Interviewer: The starting design is an antibody Fv: VH: EVQLVQSGAEVKEPGSSVKVSCKASGGTFSRSYFSWVRQAPGQGLEWMGVILIWLGIINYAQKFQGRVTITADESTTTVYMELSSLRSDDTALYYCARMQRAGGHSPFGPVWFDPWGQGTLVTVSS VL: AIRMTQSPSSLSASVGDRVTITCRASQSVSGPLNWYQQKPGKAPKVLIYGASKLQSGVPSRFSGSGSGTDFTLTISRLQPEDFATYYCQQGMQTPYSFGGGTKVEIK

Its target is a DUF1801 domain-containing protein: MPEPYRAMGERLHALIMGAALALQPALWYGMPAYRKDGAVVMFFRADEYMTFGLTEKANLALEEDAPHQLRPSSWFFNTLDEATEAALEAIVRRAAS

A model of the two together, with the target as the first chain:
């Protein structure tokens, strides 16, 4: 793993574990994954880019006034800057609630 | 090519502990997952636990929870399995195995164990 | 934990026979269902990964099929060197689990 993605993975893991204390880390399809009550709710993978994803077991709330029924469940990014980190933290807290 | 070389056979007294080492050569250690799998004489394969070196994520089989400890030393690219409070039914061949994952086509691709170490026989005297 | 039930536990067959071994999971396994061969005194060796993908160097008489909870390993023309014990294993999620094994005896 290239050094930037190793460090980003370590930070993302710490973010998830800090933001959602009930989650239990596990492996799912060879990826870091996080269980709530035995079910995998979120995961991430480092390849050419970072992938953060939610499963259907996560809290996938729609925005109250959304004109559609789509629920976002995965995000791709190349850097973990302060804004990206804050957005992911909010997603993690909601998904694990 | 990744190779896994395990420590030598051990004879142990009941109630003691054993620590088996598994040295990995080749490949990238920090991104690797290693499992420990044992096999009692004439019996099947029994998964004991896994460590993801990168994040220090460790999962144990419920049967061994509280007795097994898996650790790693990145500077020597070595994984360890320690089993405590040994009993005669812990006599087994202990394998380490590295997890493989298919390349980056899909996050949900195949995952399997390859390669395996040569095995370490642990005999617990009755 | 996902329980893997493998059958039969043993079988005898002649060289040239078609041999079929089954593995049933207690819940759906999407993708990482693997098959290993183990000969006496040797570490297990992967034959099939991802239910149906043949590992490099493994003879084409070995094949895997199935999805969901039901999986099959087939040896289309059994050879003397195929005397071994075969294990299925789910790699989808921890805790990982193996089937109980199938001992294939050549007669």
């Amino acid at each position: 793993m290239p050094e930037p993605y190793r460090a980003m993975g370590e930070r993302l893991h710490a973010l998830i574990m800090g933001a959602a204390l009930a989650l239990q880390p596990a492996l799912w399809y060879g990826m870091p994954a996080y269980r709530k009550d035995g079910a995998v709710v979120m995961f991430f993978r480092a390849d050419e880019y970072m992938t953060f994803g939610l499963t259907e077991k996560a809290n996938l709330a729609l925005e109250e006034d959304a004109p559609h029924q789509l629920r976002p469940s995965s995000w791709f990014f190349n850097t973990l800057d302060e804004a990206t980190e804050a957005a992911l933290e909010a997603i993690v807290r909601r998904a694990a609630s | 090519e990744v190779q896994l070389v395990q420590s030598g056979a051990e004879v142990k007294e009941p109630g003691s502990s054993v620590k088996v080492s598994c040295k990995a050569s080749g490949g990238t250690f920090s991104r690797s997952y290693f499992s420990w799998v044992r096999q009692a004489p004439g019996q099947g394969l029994e998964w004991m636990g896994v460590i993801l070196i990168w994040l220090g994520i460790i999962n144990y089989a419920q049967k061994f929870q509280g007795r097994v400890t898996i650790t790693a030393d990145e500077s020597t690219t070595t994984v360890y399995m320690e089993l405590s409070s040994l009993r005669s039914d812990d006599t087994a061949l202990y394998y380490c195995a590295r997890m493989q994952r298919a390349g980056g086509h899909s996050p949900f691709g195949p995952v399997w164990f390859d390669p395996w170490g040569q095995g370490t026989l642990v005999t617990v005297s009755s | 934990a996902i329980r893997m039930t493998q059958s039969p536990s043993s079988l005898s067959a002649s060289v040239g026979d078609r041999v079929t071994i089954t593995c049933r999971a207690s819940q759906s396994v999407s993708g990482p269902l693997n098959w290993y061969q183990q000969k006496p005194g040797k570490a297990p060796k992967v034959l099939i990964y991802g239910a149906s993908k043949l590992q490099s160097g493994v003879p084409s008489r070995f094949s895997g099929s199935g999805s969901g909870t039901d999986f099959t390993l087939t040896i289309s023309r059994l050879q003397p060197e195929d005397f071994a014990t075969y294990y299925c294993q789910q790699g989808m999620q921890t805790p990982y689990s193996f089937g109980g094994g199938t001992k294939v005896e050549i007669k």

How does it sit?

Designer: All structures and outcomes here are computed predictions, untested by experiment. H: and L: mark the binder's heavy and light chains, each numbered sequentially; target residues have no prefix.

In CDR-H2, H:W54, H:L55 and H:I57 cover the helix around R6 to H13 and the neighbouring strands. CDR-H3 reaches R45 and lays H:F108 against W28, Y29, M31 and F43. CDR-L3 pairs its backbone with L27 and Y29. This design is our first baseline.

Interviewer: What happens to binding with H:R31F+H:V50Y+H:N59F?

Designer: It likely drops sharply. Originally, H:R31 touches M1, H:V50 touches L27, and H:N59 hydrogen-bonds to the P25 backbone. The aromatic replacements may crowd the interface, but no reliable pose emerges to show it.

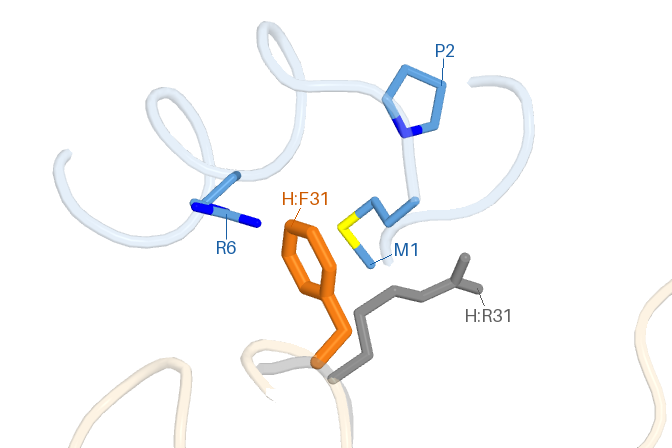
H:R31F, with the old side chain gray, the new one orange, and target residues M1, P2 and R6 blue. In every panel, a dashed line is a polar contact in that particular model; the text goes by what most predictions agree on, which may be fewer bonds.

Interviewer: Compared with the baseline, does H:N59L improve binding?

Designer: No, predicted binding is on a par, so the baseline stays. Leucine loses the hydrogen bond to P25 but rests against P25 and A26, which may compensate.

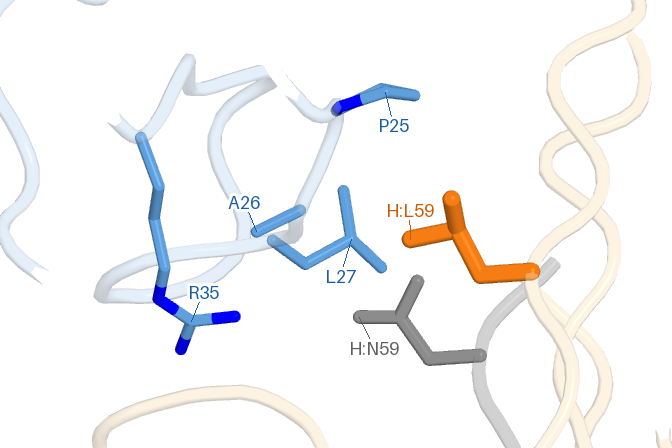
H:N59L with target P25, A26, L27 and R35.

Interviewer: Can H:R31K+H:L55G+H:G104P out-bind the baseline?

Designer: No, it is predicted to fall far short. H:K31 still meets M1, and H:P104 remains peripheral. Glycine, however, removes the leucine wedged among E10, H13, P32 and F44, and H:W54 loses its hydrogen bond to R6. That emptied space is the likeliest cause.

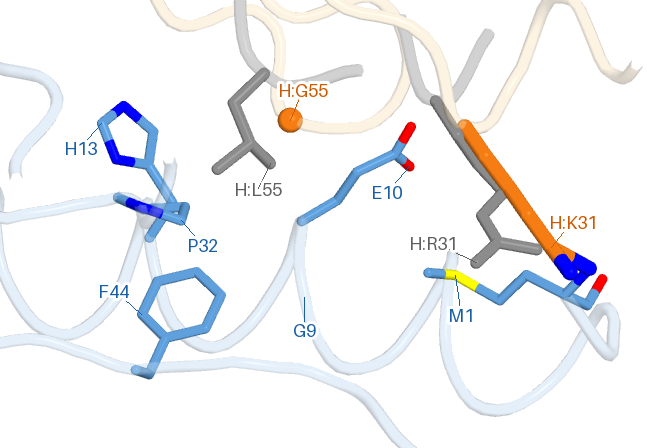
H:L55G+H:R31K with target M1, E10, H13, P32 and F44.

Interviewer: Is H:L55I+H:F108I+L:T94W expected to increase affinity?

Designer: No, a large decrease is expected. These mutations reshape the leucine beside the helix, remove the ring against W28 and Y29, and add bulk where L:T94 meets L27. Staying hydrophobic is apparently insufficient, though without a dependable pose the cause is unresolved.

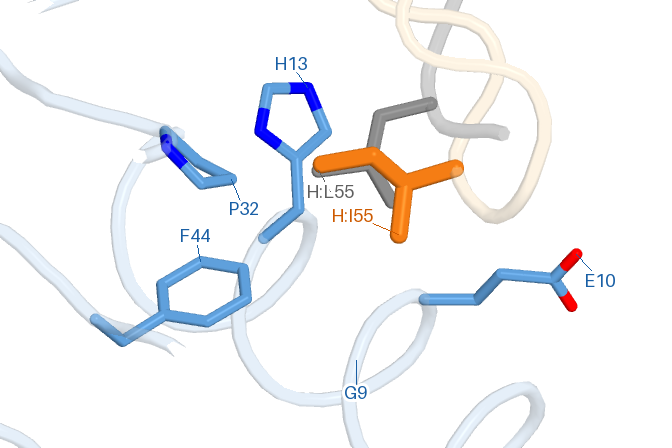
H:L55I with target E10, H13, P32 and F44.

Interviewer: Does H:L52M+H:N59T+H:R101S+H:G109F sacrifice binding strength?

Designer: Yes, predicted strength falls. H:M52 adds P32 and H:F109 reaches R45, but H:T59 loses the P25 hydrogen bond and H:S101 lets go of G30 and R45. H:F108 also leaves M31 and F43, suggesting that CDR-H3 sits less snugly.

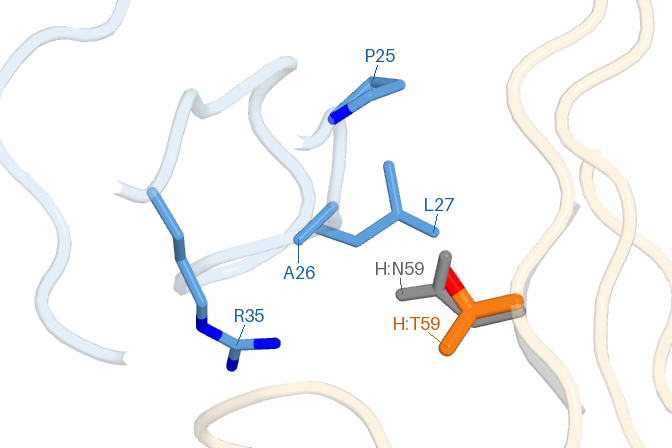
H:N59T with target P25, A26, L27 and R35.

Interviewer: Does H:F108E+H:V111L+L:M92W+L:T94M make the binder stick better?

Designer: No, modelled binding is much worse. H:E108 only grazes Y29, and a carboxylate probably suits that hydrophobic patch poorly. H:L111 slips off Y29. L:W92 and L:M94 still touch Y29 and L27 respectively, but their backbone pairing is gone.

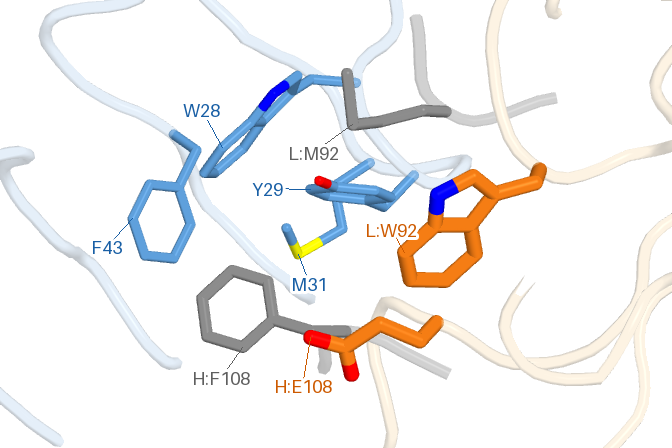
H:F108E+L:M92W with target W28, Y29, M31 and F43.

Interviewer: What happens to binding in the H:V111T+L:S30D+L:M92L mutant?

Designer: It likely goes up, and this becomes the baseline. L:L92 keeps the backbone bond to Y29 and adds packing against W28, which L:Q93 now touches too. H:T111 and L:D30 only brush Y29. Better coverage of the tryptophan ring plausibly explains the gain, though no mutation is isolated.

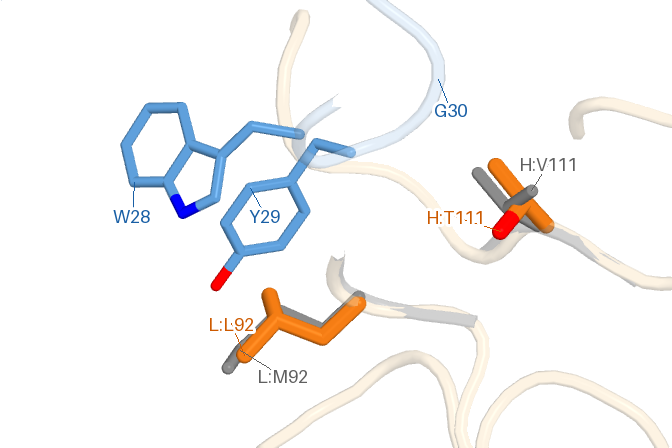
L:M92L+H:V111T with target W28, Y29 and G30.

Interviewer: Against that baseline, does L:T94E improve binding?

Designer: No, predicted binding declines. Glutamate touches A26 and L27 and still hydrogen-bonds to L27, but the main chain loses its bonds to L27 and R35, and L:Q93 leaves W28. Compact threonine seems to hold CDR-L3 in better register with the strand.

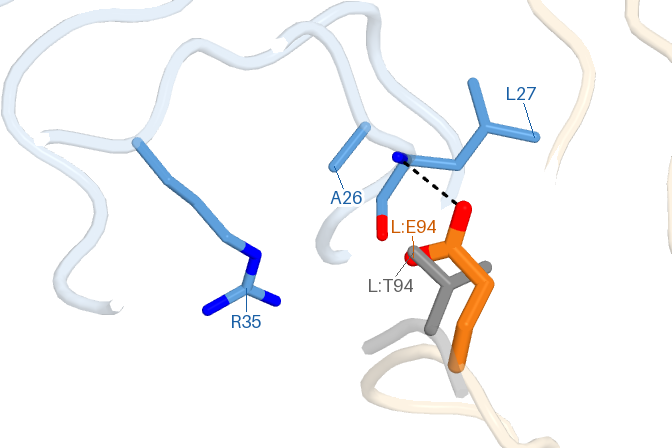
L:T94E with target A26, L27 and R35.

Interviewer: Can H:W54Y+H:N59D+H:T111K+L:D30R out-bind the baseline?

Designer: No, it is expected to fall short. Tyrosine stays on the helix but lacks tryptophan's reach to M1, F44 and A46. H:D59 bonds to L27 instead of P25, the new positive residues find no steady partner, and H:F108 loses W28 and M31. Thinner packing at both aromatic positions may be responsible.

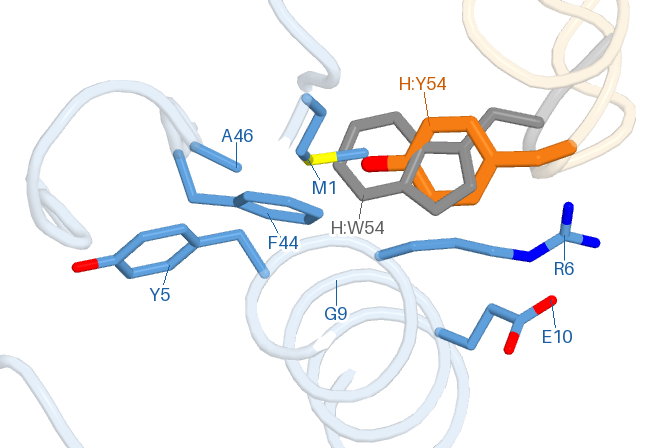
H:W54Y with target M1, R6, G9, E10, F44 and A46.

Interviewer: Is H:L52R+H:S106Q+H:F108L expected to raise affinity?

Designer: No, a steep decrease is expected. A charge replaces the leucine on L27, the serine beside R45 grows, and the H:F108 ring disappears. Disrupted hydrophobic packing is plausible, but the placement is too uncertain to tell.

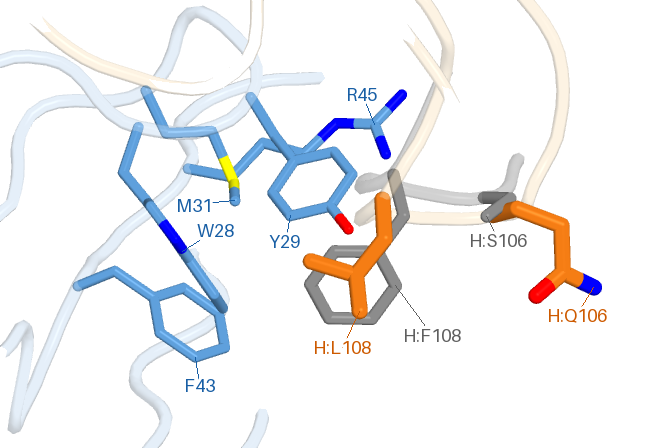
H:F108L+H:S106Q with target W28, Y29, M31, F43 and R45.

Interviewer: Does H:R31D+H:P107I+H:G109P+L:Q93E sacrifice binding strength?

Designer: No, predicted strength improves, and all of these join the baseline. In CDR-H1, H:D31 reverses a positive charge and forms a salt bridge with R6, while H:E74 loses its own. L:E93 bridges to R35 and stays on W28. H:I107 trades M31 for F76, and H:P109 meets R45. Pairing acids with the target's arginines probably helps, although the CDR-H3 changes may contribute.

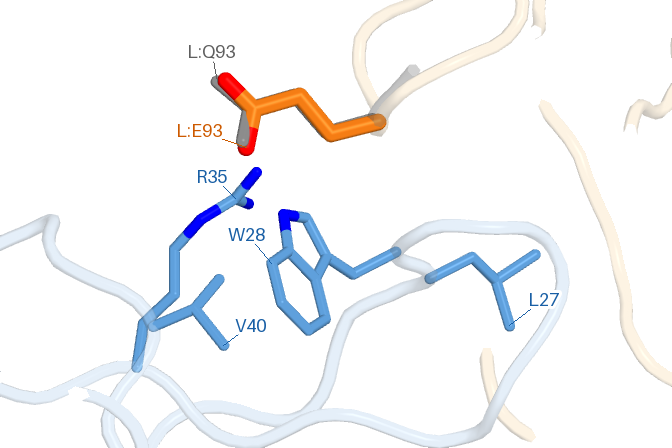
L:Q93E with target L27, W28, R35 and V40.

Interviewer: Does H:R101Y+L:D30S+L:P32E+L:L92M make it stick better?

Designer: No, computed binding stays roughly level, and the baseline stands. H:Y101 replaces a like-charge approach to R45 with a hydrogen bond, and the new light-chain residues all touch Y29. However, L:M92 loses W28, H:I107 loses F76 and H:F108 loses F43, so gains and losses may cancel.

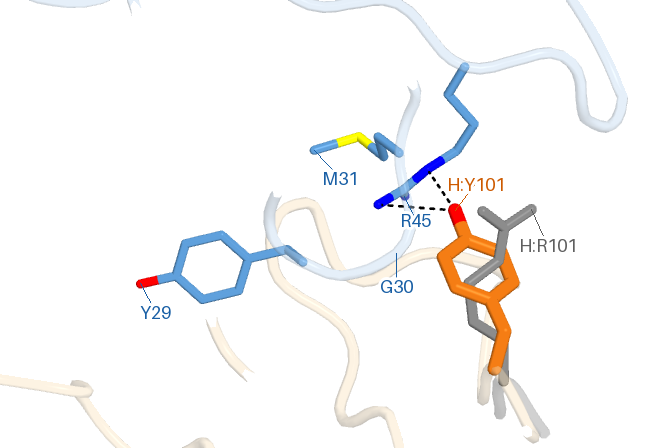
H:R101Y with target Y29, G30, M31 and R45.

Interviewer: What happens to binding with H:I57Q+H:S106D+L:P32L+L:Y96T?

Designer: It likely goes down. Polar H:Q57 gains a hydrogen bond to A26 but gives up packing there and on target P32. H:D106 and L:L32 keep the existing contacts, while L:T96 loses a faint one with L27. Farther away, the bridge from H:D31 to R6 breaks, which may add to the cost.

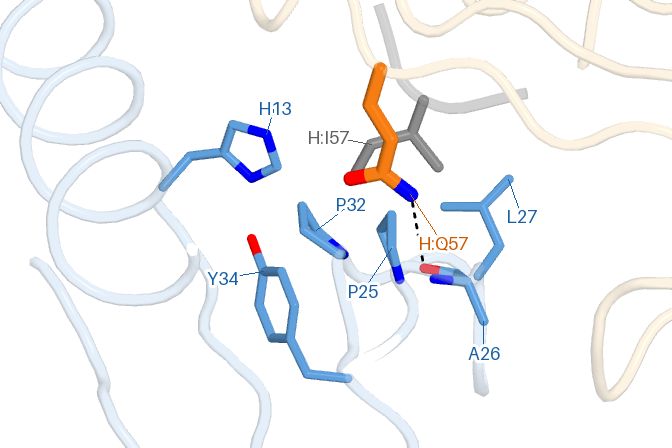
H:I57Q with target H13, P25, A26 and P32.

Interviewer: Does H:W54E+H:R101H+H:F108S+L:D30V bind better than the baseline?

Designer: No, predicted binding declines greatly. H:E54 retains only M1 and R6, and H:S108 only Y29. H:H101 shifts its hydrogen bond from G30 to Y29, L:V30 loses its bond to Y29, and H:D31 loses its salt bridge. Replacing broad rings with polar groups probably does the most harm.

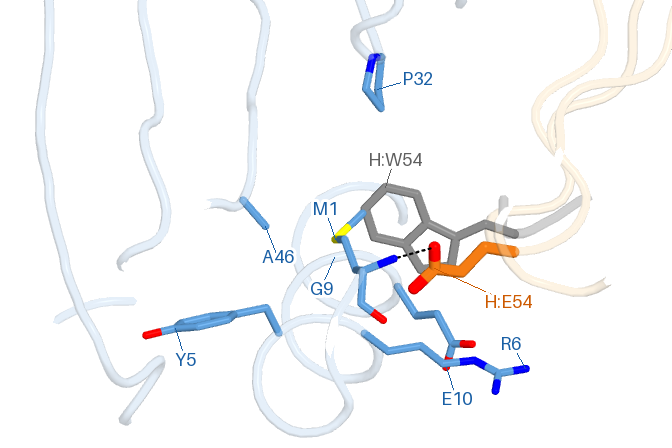
H:W54E with target M1, R6, G9, E10, P32 and A46.

Interviewer: Can H:W54F+L:D30E+L:L92G out-bind the baseline?

Designer: No, the prediction puts it far behind. Phenylalanine, like tyrosine, covers only R6, G9 and E10. L:G92 keeps the backbone bond but has no side chain for W28 and Y29, and L:E30 merely skims Y29. The H:D31 bridge goes too. An aromatic ring and backbone pairing seem insufficient without the fuller packing.

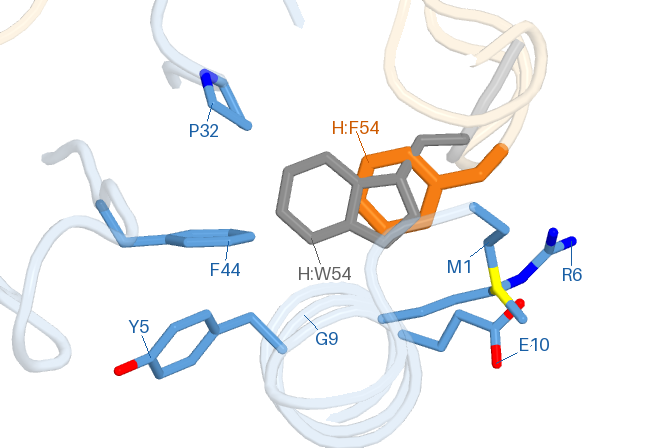
H:W54F with target M1, R6, G9, E10, P32 and F44.

Interviewer: Is H:Y33T expected to increase affinity?

Designer: Yes, an increase is expected, making this the baseline. The CDR-H1 tyrosine lies against L27 and G30 and hydrogen-bonds to the G30 backbone, whereas threonine scarcely reaches L27. The contacts don't explain the gain; perhaps the smaller residue lets neighbouring loops settle.

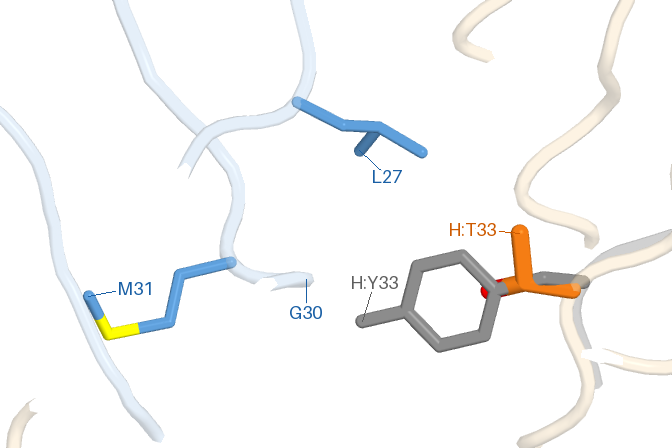
H:Y33T with target L27, G30 and M31.

Interviewer: Does H:W54D+H:R101E+H:F108L+L:D30L sacrifice binding strength?

Designer: Yes, the predicted loss is large. H:E101 makes a salt bridge with R45 in place of arginine's with D47, and L:L30 stays marginal. But H:D54 abandons G9, P32, F44 and A46, and H:L108 misses M31 and F43. The new charge pair apparently cannot repay that lost packing.

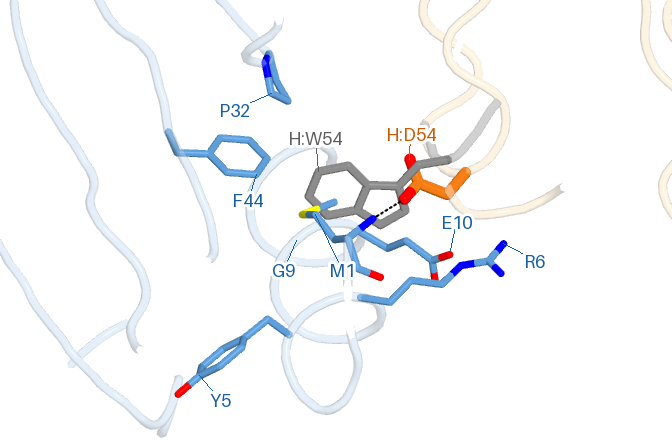
H:W54D with target M1, R6, G9, P32 and F44.

Interviewer: Which design is best overall?

Designer: The one carrying H:R31D+H:Y33T+H:P107I+H:G109P+H:V111T+L:S30D+L:M92L+L:Q93E. It is predicted to bind far better than the start, with a confidently modelled interface: VH: EVQLVQSGAEVKEPGSSVKVSCKASGGTFSDSTFSWVRQAPGQGLEWMGVILIWLGIINYAQKFQGRVTITADESTTTVYMELSSLRSDDTALYYCARMQRAGGHSIFPPTWFDPWGQGTLVTVSS VL: AIRMTQSPSSLSASVGDRVTITCRASQSVDGPLNWYQQKPGKAPKVLIYGASKLQSGVPSRFSGSGSGTDFTLTISRLQPEDFATYYCQQGLETPYSFGGGTKVEIK

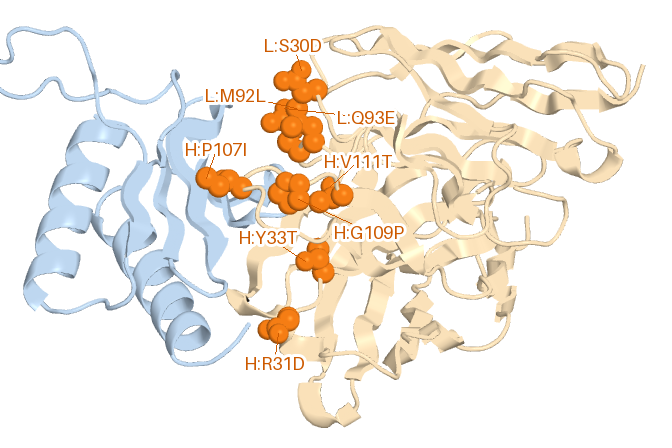
The final complex, with the target pale blue, the binder pale orange, and side chains that differ from the start as orange spheres.

Interviewer: What does this target want from a binder?

Designer: The predictions favor broad hydrophobic coverage. H:W54 spans the helix and adjacent strands, supported by aliphatic H:L55 and H:I57, while H:F108 covers W28, Y29, M31 and F43. CDR-L3 does best with L:L92 against W28 and compact L:T94 preserving the backbone pairing.

Around that core, they favor acids at H:31 and L:93, facing R6 and R35, and threonine over tyrosine at H:33. H:59 accepts asparagine or leucine.

They argue against smaller or charged residues at H:54 and H:108, glycine at H:55, and longer side chains at L:94, even when new polar contacts appear. Only H:Y33T, H:N59L and L:T94E are assessed alone, so the other preferences are inferences from combined mutations.